# Nanobody substitutions against spectinomycin 9-adenylyltransferase

The target is spectinomycin 9-adenylyltransferase from Bacillales.

Target sequence: MNQQVILDNVTCLLKEELSDSVIGIYLHGSMAMGCYNPTQSDIDILVIIREKQPIDIYKKIARKLINIEDKMNLIKGFELSIVMEAFADKFIYPTPFEFHYSSFHKEKYRTDENYFCGGYEDPDLAAHFVITYNRGIVLFGEQIKDVIKPIDKRYYIESIKSDIEDALEGITDNPIYFVLNLSRVLLYLKESVISSKKEAGEWALNLVPTEYKGVIAKCLAKYNNEVEYLNLSKITLLNYATYMLKEIEEITIQE

Starting nanobody, numbered sequentially along the chain: EVQLVESGGGLVQAGGSLRLSCAASGFRIKLRSMDWYRQAPGKQRVVVASITKKGIKIYSNSVKGRFTISRDNAKNTVYLQMNSLKPEDTAVYYCAAYSPDDLEPARWYWGQGTQVTVSS

Backbone model:
């Protein structure tokens, strides 16, 4: 898969449809961090525009995103938000957005001409701004730090802690998600590093007691498509979650 | 194994209310985006309400203001409160969940549906 071709296509369609309104088109998430996995990762894009566009323009962007995904056989596809410059400059929580596209919305955008996800507020955009500010790549337009102002890191902390709050209830059903996200939270709290799930798992593999190294290694191998099946017991997963939650809590208490 | 089981359908007079439930097993609904679809006789299945994993609620124009989607993460259940029902709302209603996590290809899971019939 040629990542640059994908990025060139999406950049081109956004410039064409948004024209002079585009302030910046920014890549974030695993692809920006060098950890893109075509079977596991979304392609995360944040678009900053000067002013509201007609809804028909946003719907046309959705159709063109679908065309790229279909022609290039993208498995997870794009996760894309369009936000007005005013909210990148003066942050508001939860953040208003003009348009959102993801694979969840894909078939609804394809089949229902009245379907539209935009004009709402999204608390997760705080985390997207923080990730873009620290690890983002400029695809087009103004430099990230000239457009997006620093945001209180507590929004990022709250976002990543939310990802793990159900860990004990959920780890047996979603082992890779929780194993790697527990590692990501611990990495951030210990070292202030905004990381991908892969980077965090690799870091934690070198940190945790020997009894938990196997859990992380197996989850990384499955995440990297190196194995077909994940063979981990419920007890092993719960012990790992309990250990990591205790480590996370100990850091939180000392602050 | 992922399962979605709808309940709460039935026969109701126009202007009445019903509450549909969708009990999920094999995944946590907090981690997923969920839809209610409906299919009227001889028509294509269409989305009527969505709730994203972040809690954003989206409604079709035909039900906006009358239907409310919600979820109870503790019970692992999604609801559709349907008020001011009209004969045009007569359909089989389906719960749908989008792919459980980032590690699988994009996939939809569907329930078997529950019949809602609104008499004039």
């Amino acid at each position: 898969m040629n990542q640059q071709v994908i990025l060139d296509n999406v950049t081109c369609l956004l410039k064409e449809e948004l024209s002079d309104s585009v302030i910046g088109i920014y890549l974030h998430g695993s692809m920006a961090m060098g950890c893109y996995n075509p079977t596991q990762s979304d392609i995360d894009i944040l678009v900053i525009i000067r002013e509201k566009q007609p809804i028909d323009i946003y719907k046309k962007i959705a159709r063109k995103l679908i065309n790229i995904e279909d022609k290039m056989n993208l498995i997870k596809g794009f996760e894309l938000s369009i936000v007005m410059e005013a909210f990148a400059d003066k942050f508001i929580y939860p953040t208003p957005f003009e348009f959102h596209y993801s694979s969840f919305h894909k078939e609804k955008y394809r089949t229902d001409e009245n379907y539209f996800c935009g004009g709402y507020e999204d608390p997760d955009l705080a985390a997207h701004f923080v990730i873009t500010y620290n690890r983002g790549i400029v695809l087009f337009g103004e430099q990230i730090k000239d457009v997006i102002k620093p945001i209180d890191k507590r929004y990022y902390i709250e976002s990543i802690k939310s990802d793990i709050e159900d860990a004990l209830e959920g780890i047996t059903d979603n082992p890779i998600y929780f194993v790697l996200n527990l590692s990501r939270v611990l990495l951030y709290l210990k070292e202030s590093v905004i990381s991908s799930k892969k980077e965090a798992g690799e870091w934690a593999l070198n940190l945790v007691p020997t009894e938990y190294k196997g859990v992380i290694a197996k989850c990384l191998a499955k995440y990297n498509n190196e194995v077909e099946y994940l063979n981990l017991s419920k007890i092993t997963l719960l012990n790992y979650a309990t250990y990591m939650l205790k480590e996370i809590e100990e850091i939180t208490i000392q602050e | 194994e992922v399962q979605l089981v709808e309940s709460g359908g039935g026969l109701v007079q126009a202007g009445g209310s019903l509450r549909l439930s969708c009990a999920a097993s094999g995944f946590r609904i907090k981690l997923r985006s969920m839809d209610w679809y409906r299919q009227a006789p001889g028509k294509q299945r269409v989305v009527v309400a969505s709730i994203t994993k972040k809690g954003i609620k989206i409604y079709s124009n035909s039900v906006k203001g009358r239907f409310t989607i919600s979820r109870d993460n503790a019970k692992n259940t999604v609801y559709l409160q349907m008020n001011s029902l009209k004969p045009e709302d007569t359909a089989v209603y389906y719960c749908a969940a989008y792919s459980p996590d980032d590690l699988e290809p994009a996939r939809w899971y569907w329930g078997q549906g529950t019949q809602v019939t609104v008499s004039s």

Every structure and change in binding described here is a computational prediction, and none is confirmed by experiment.

## Variant 1

Problem: With the starting nanobody as the reference, what follows from changing binder Ser50 to Tyr in CDR2?

Solution: Predicted binding is greatly reduced. Ser50 lies against target Phe104 and hydrogen-bonds to target Lys108, whereas the variant has no reliable placement on the target. An aromatic ring probably needs more room than this site offers.

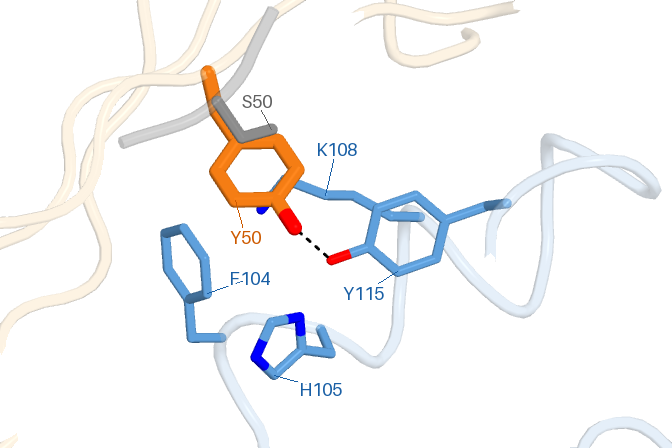
Ser50 to Tyr, with the old side chain in gray, the new one in orange, and target Phe104, His105, Lys108 and Tyr115 in blue. Throughout, dashed lines are the polar contacts of just the one model drawn; only those that persist from model to model count as bonds in the text.

## Variant 2

Problem: How does changing binder Ser33 to Trp, in CDR1, affect predicted binding?

Solution: The calculation strongly disfavors it. Ser33 also rests against target Phe104, and with tryptophan there the model finds no convincing complex. The bulky indole may crowd the target's ring instead of stacking with it.

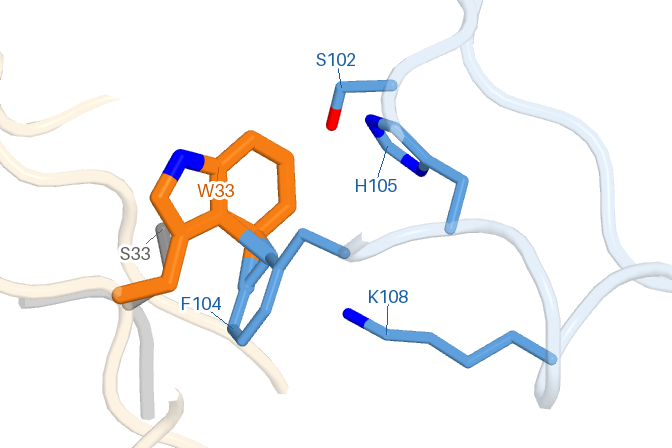
Ser33 to Trp, beside target Ser102, Phe104, His105 and Lys108.

## Variant 3

Problem: What is the effect of changing binder Glu104 to Trp in CDR3?

Solution: Predicted binding is essentially unchanged, and the reference stays. Glu104 only grazes target Lys76, and tryptophan finds no lasting partner. Binder Leu103 loses contact with target Ile176 at no evident net cost. Position 104 of the binder seems peripheral enough to tolerate very different chemistry.

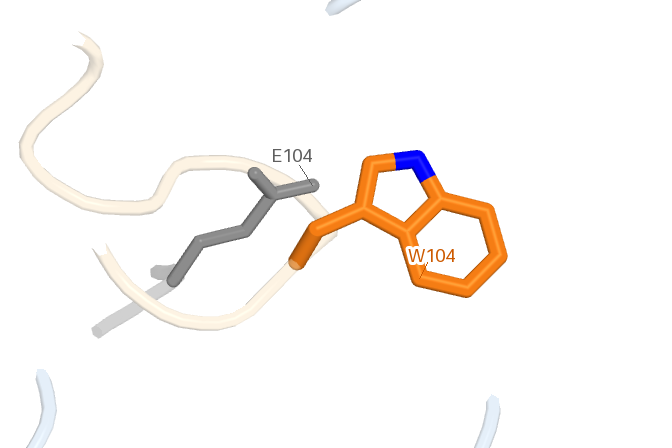
Glu104 to Trp, with the old binder overlaid on the new pose and no target residue near enough to draw.

## Variant 4

Problem: How does the binder fare with Ile56 to Arg in CDR2 and Tyr98 to Val in CDR3?

Solution: The pair is predicted to impair binding severely. In the reference, Ile56 nestles against target Phe97, Tyr120 and Asp122, while Tyr98 touches target Ser103 and Phe104 and hydrogen-bonds to the serine. The variant cannot be placed dependably. Arginine may suit the largely aromatic patch poorly, and valine lacks tyrosine's reach and hydroxyl, but their effects cannot be separated.

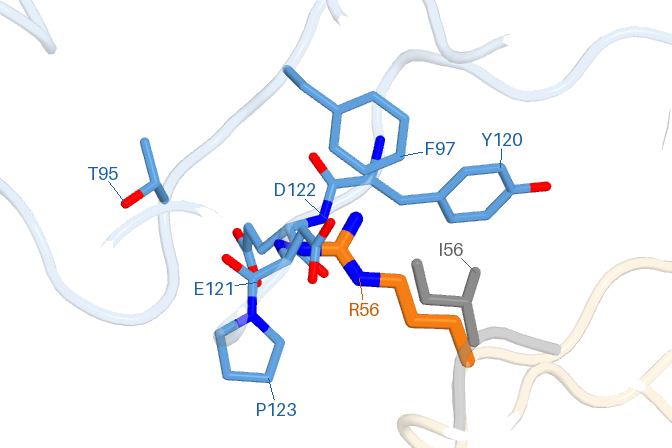
Ile56 to Arg, overlaid on the reference pose near target Phe97, Tyr120 and Asp122.

## Variant 5

Problem: What happens when the binder's CDR1 takes both Lys30 to Tyr and Leu31 to Thr?

Solution: Predicted binding is sharply reduced. Lys30 forms a salt bridge with target Glu165, and Leu31 sits against target Asn174, Tyr177 and Phe178. No trustworthy complex emerges for the variant. The lost positive charge, the smaller hydrophobic surface or both could be responsible.

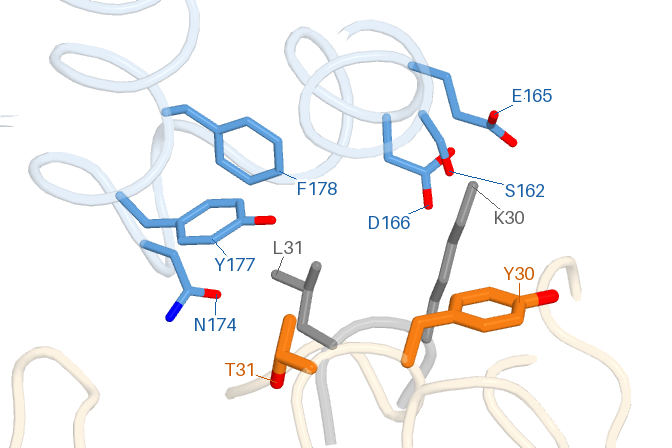
Lys30 to Tyr and Leu31 to Thr, overlaid on the reference pose near target Glu165, Asn174, Tyr177 and Phe178.

## Variant 6

Problem: What does changing binder Asp35 to Lys, in CDR1, do?

Solution: This substitution is heavily disfavored by the calculation. Asp35 contacts target Phe104 and forms a salt bridge with target Lys108; with lysine, the binding geometry becomes uncertain. Reversing the charge probably turns an attraction into a repulsion.

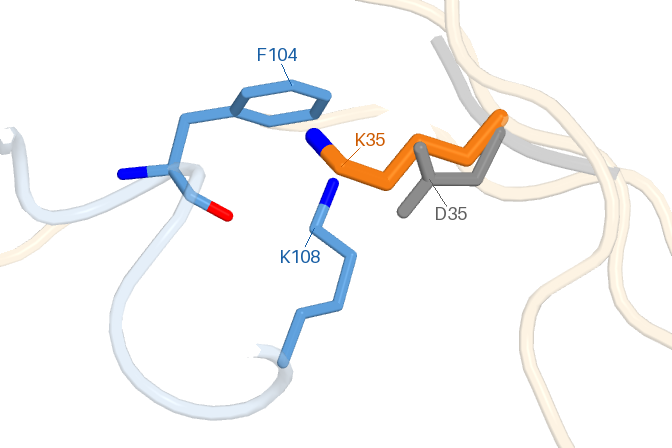
Asp35 to Lys, overlaid on the reference pose beside target Phe104 and Lys108.

## Variant 7

Problem: How does a binder with Tyr98 to Phe, in CDR3, compare with the reference?

Solution: Its predicted binding is greatly reduced. Phenylalanine keeps the ring that meets target Phe104 but lacks the hydroxyl for hydrogen bonding to target Ser103, and the model settles on no clear arrangement. Since only the hydroxyl is removed, that hydrogen bond appears important.

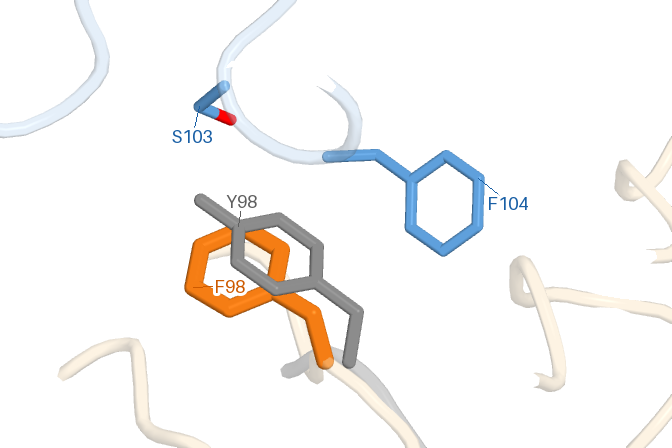
Tyr98 to Phe, overlaid on the reference pose beside target Ser103 and Phe104.

## Variant 8

Problem: At the same binder position, what follows from Tyr98 to Arg?

Solution: Arginine is predicted to impair binding severely. Tyrosine's contacts with target Ser103 and Phe104 give way to an unreliable complex. Arginine can donate hydrogen bonds, but it is flexible and charged. Taken with the phenylalanine result, this suggests the site needs a hydroxyl held in place by a rigid ring.

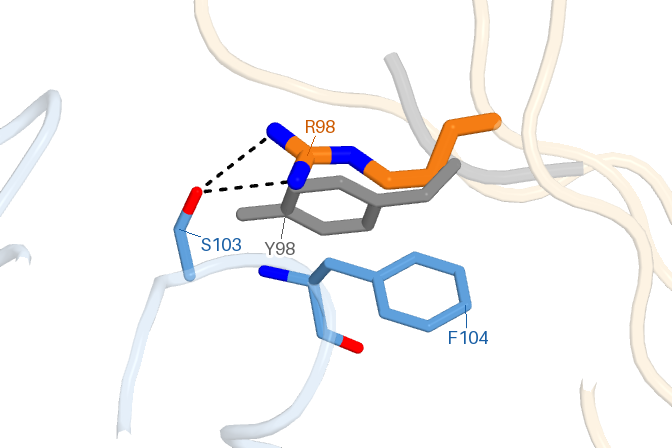
Tyr98 to Arg, beside target Ser103 and Phe104.

## Variant 9

Problem: What results from combining binder Lys54 to Tyr in CDR2 with Asp102 to Tyr in CDR3?

Solution: The calculation strongly disfavors the combination. In the reference, salt bridges join Lys54 to target Asp124 and Asp102 to target Lys197. The variant lacks a credible docked position. Neutral, bulky tyrosines cannot reproduce those charge pairs, a plausible cause, although either substitution might dominate.

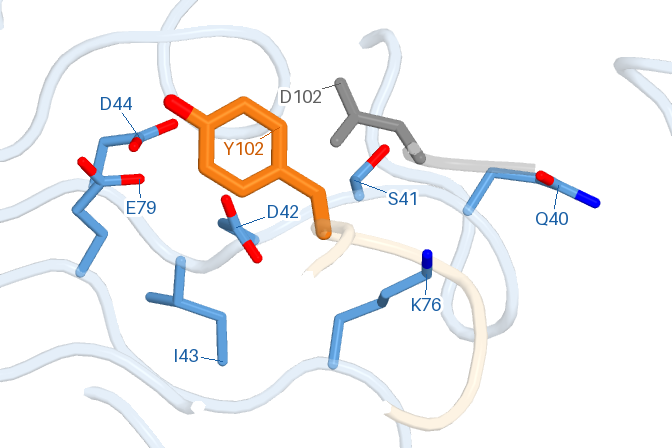
Asp102 to Tyr, overlaid on the reference pose near target Gln40, Asp42, Lys76 and Glu79.

## Variant 10

Problem: How does changing binder Ser33 to Asp, in CDR1, affect predicted binding?

Solution: Predicted binding is improved, and this variant becomes the reference. Aspartate rests against target Phe104 just as serine does, so the contacts do not explain the gain. A compact, negatively charged side chain may suit the surroundings of target Lys108, though no new salt bridge appears.

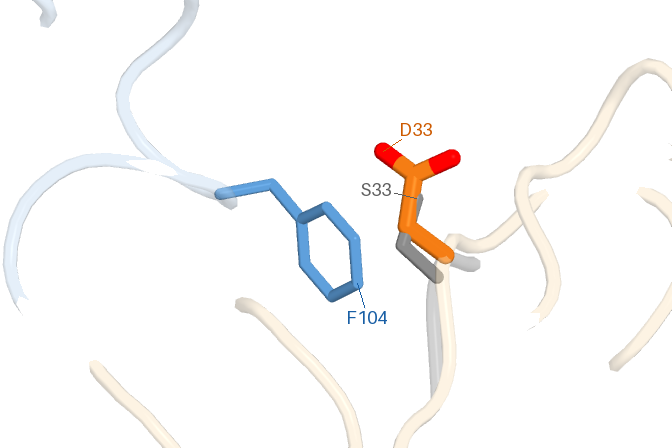
Ser33 to Asp, beside target Phe104.

## Variant 11

Problem: With Asp33 in place, how does the binder respond to Ile29 to Val in CDR1 and Pro100 to Asn in CDR3?

Solution: Predicted binding is greatly improved, and both substitutions join the reference. Neither Ile29 nor Val29 holds a steady contact with the target. Pro100 has none either, but Asn100 hydrogen-bonds to target Lys76 and Ser103.

Other contacts shift too. Binder Lys30 gains a salt bridge with target Asp166, binder Leu31 trades target Tyr177 and Phe178 for Asp166, and the backbone of binder Asp102 hydrogen-bonds to target Asn174. The new amide is a plausible contributor, but either substitution could also reshape its loop, so the credit belongs to the pair.

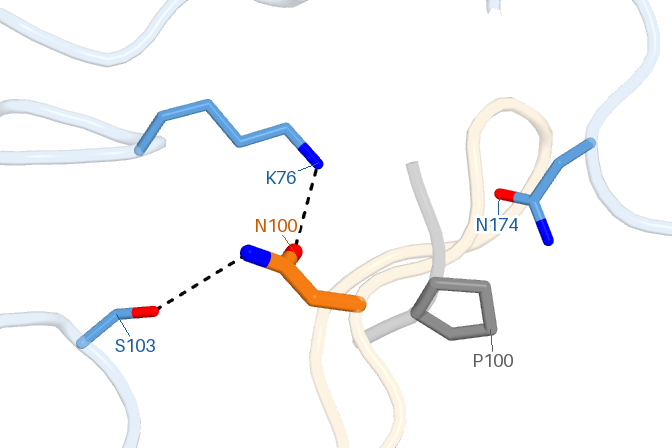
Pro100 to Asn, with target Lys76, Ser103 and Asn174.

## Variant 12

Problem: What happens when the binder's CDR3 takes Asn100 to Leu and Asp102 to Glu?

Solution: Together they are predicted to impair binding substantially. Nonpolar Leu100 loses asparagine's hydrogen bonds to target Lys76 and Ser103 and finds no stable replacement. Glu102 still hydrogen-bonds to the backbone of target Ile176 and Tyr177 but loses aspartate's contacts with target Asn174.

Elsewhere, binder Leu31 moves from target Asp166 to Phe178, binder Leu103 leaves target Leu230, and binder Ser50 regains its hydrogen bond to target Lys108. The lost polar contacts probably outweigh the gains, though neither substitution is tested alone.

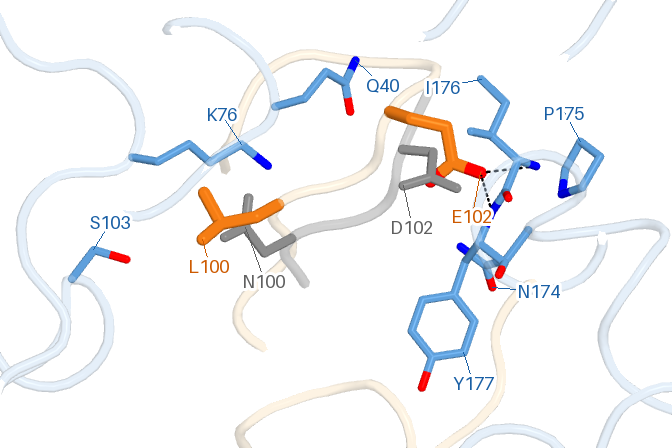
Asn100 to Leu and Asp102 to Glu, with target Lys76, Ser103, Asn174, Ile176 and Tyr177.

## Variant 13

Problem: What is the effect of changing binder Asp33 to Gln in CDR1?

Solution: Glutamine is strongly disfavored by the calculation. It still touches target Phe104, but binder Ile56 loses target Phe97 and binder Asn100 loses its hydrogen bond to target Ser103. Binder Lys54 gains a hydrogen bond to target Ser162. The longer, neutral side chain may nudge the binder out of position, consistent with serine and aspartate fitting here while tryptophan does not.

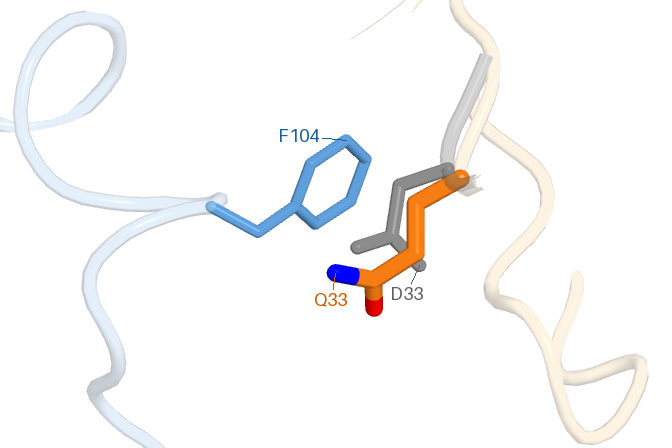
Asp33 to Gln, beside target Phe104.

## Variant 14

Problem: How does the binder fare with Arg28 to His and Asp35 to Ile, both in CDR1?

Solution: Predicted binding is sharply reduced. His28, like arginine, only brushes target Glu169. Ile35 remains against target Phe104 and Lys108 but cannot form the salt bridge, and binder Asn100 loses its hydrogen bond to target Ser103. The missing negative charge is a likely cause, in line with Asp35 to Lys, although histidine may contribute.

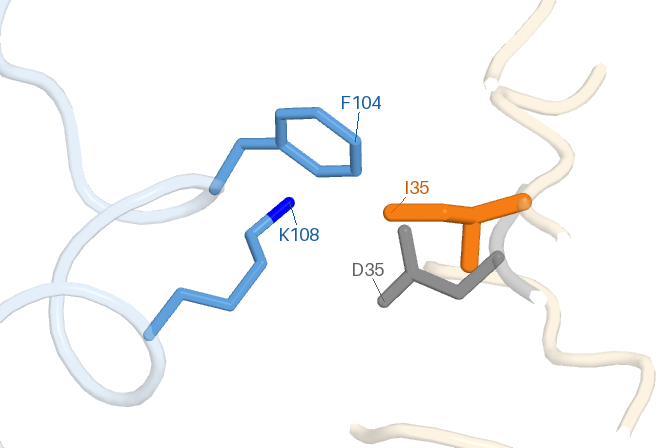
Asp35 to Ile, beside target Phe104 and Lys108.

## Variant 15

Problem: What results from combining binder Arg28 to Tyr in CDR1 with Lys57 to Asn in CDR2?

Solution: The pair is predicted to improve binding and is carried forward. Tyr28 lies against target Glu169, which arginine scarcely reaches. Asn57, like lysine, only skims target Tyr120, but the backbone of nearby binder Tyr59 now hydrogen-bonds to that residue. The ring's broader contact or a small adjustment of CDR2 could account for the gain; the variant does not distinguish them.

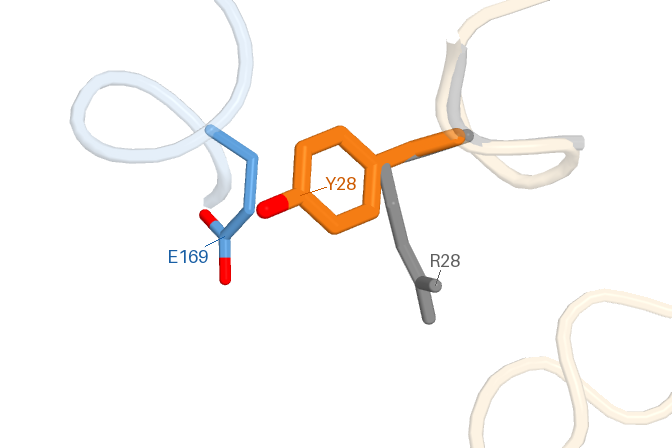
Arg28 to Tyr, beside target Glu169.

## The resulting design

Variant 15 ranks best overall, with predicted binding greatly improved over the start. It carries Arg28 to Tyr, Ile29 to Val, Ser33 to Asp, Lys57 to Asn and Pro100 to Asn, and its interface is modelled with confidence.

Final sequence: EVQLVESGGGLVQAGGSLRLSCAASGFYVKLRDMDWYRQAPGKQRVVVASITKKGINIYSNSVKGRFTISRDNAKNTVYLQMNSLKPEDTAVYYCAAYSNDDLEPARWYWGQGTQVTVSS

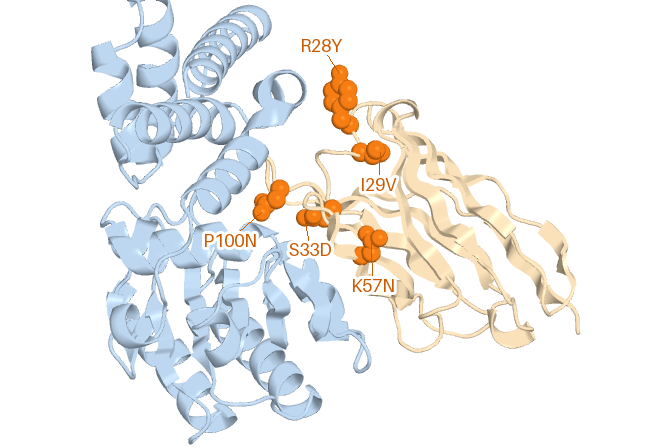
The whole final complex, with the target in pale blue, the binder in pale orange and side chains that differ from the start as orange spheres.

## What this target wants from a binder

The predictions favor a close fit around target Ser103, Phe104 and Lys108. On the binder, that means a short side chain at 33, preferably aspartate, a negative charge at 35, a small residue such as serine at 50, and tyrosine with its hydroxyl at 98.

Evidence from paired substitutions is less specific. It favors binder Asn100 for hydrogen bonding to target Lys76 and Ser103, binder Asp102 beside target Asn174, Ile176 and Tyr177, and hydrophobic binder Ile56 against target Phe97 and Tyr120. The target's acidic patches appear to suit positive partners, with binder Lys30 facing Asp166 and Glu169 and binder Lys54 facing Asp124 and Asp163. Binder Tyr28, favored together with Asn57, adds contact with target Glu169.

The calculations argue against bulk at binder positions 33 and 50, removing or reversing the charge at 35, and replacing Tyr98, even with phenylalanine. They also disfavor the combinations that swap paired charges or hydrogen-bonding groups for aromatic or nonpolar side chains, and they find no benefit in a large ring at the binder's peripheral position 104.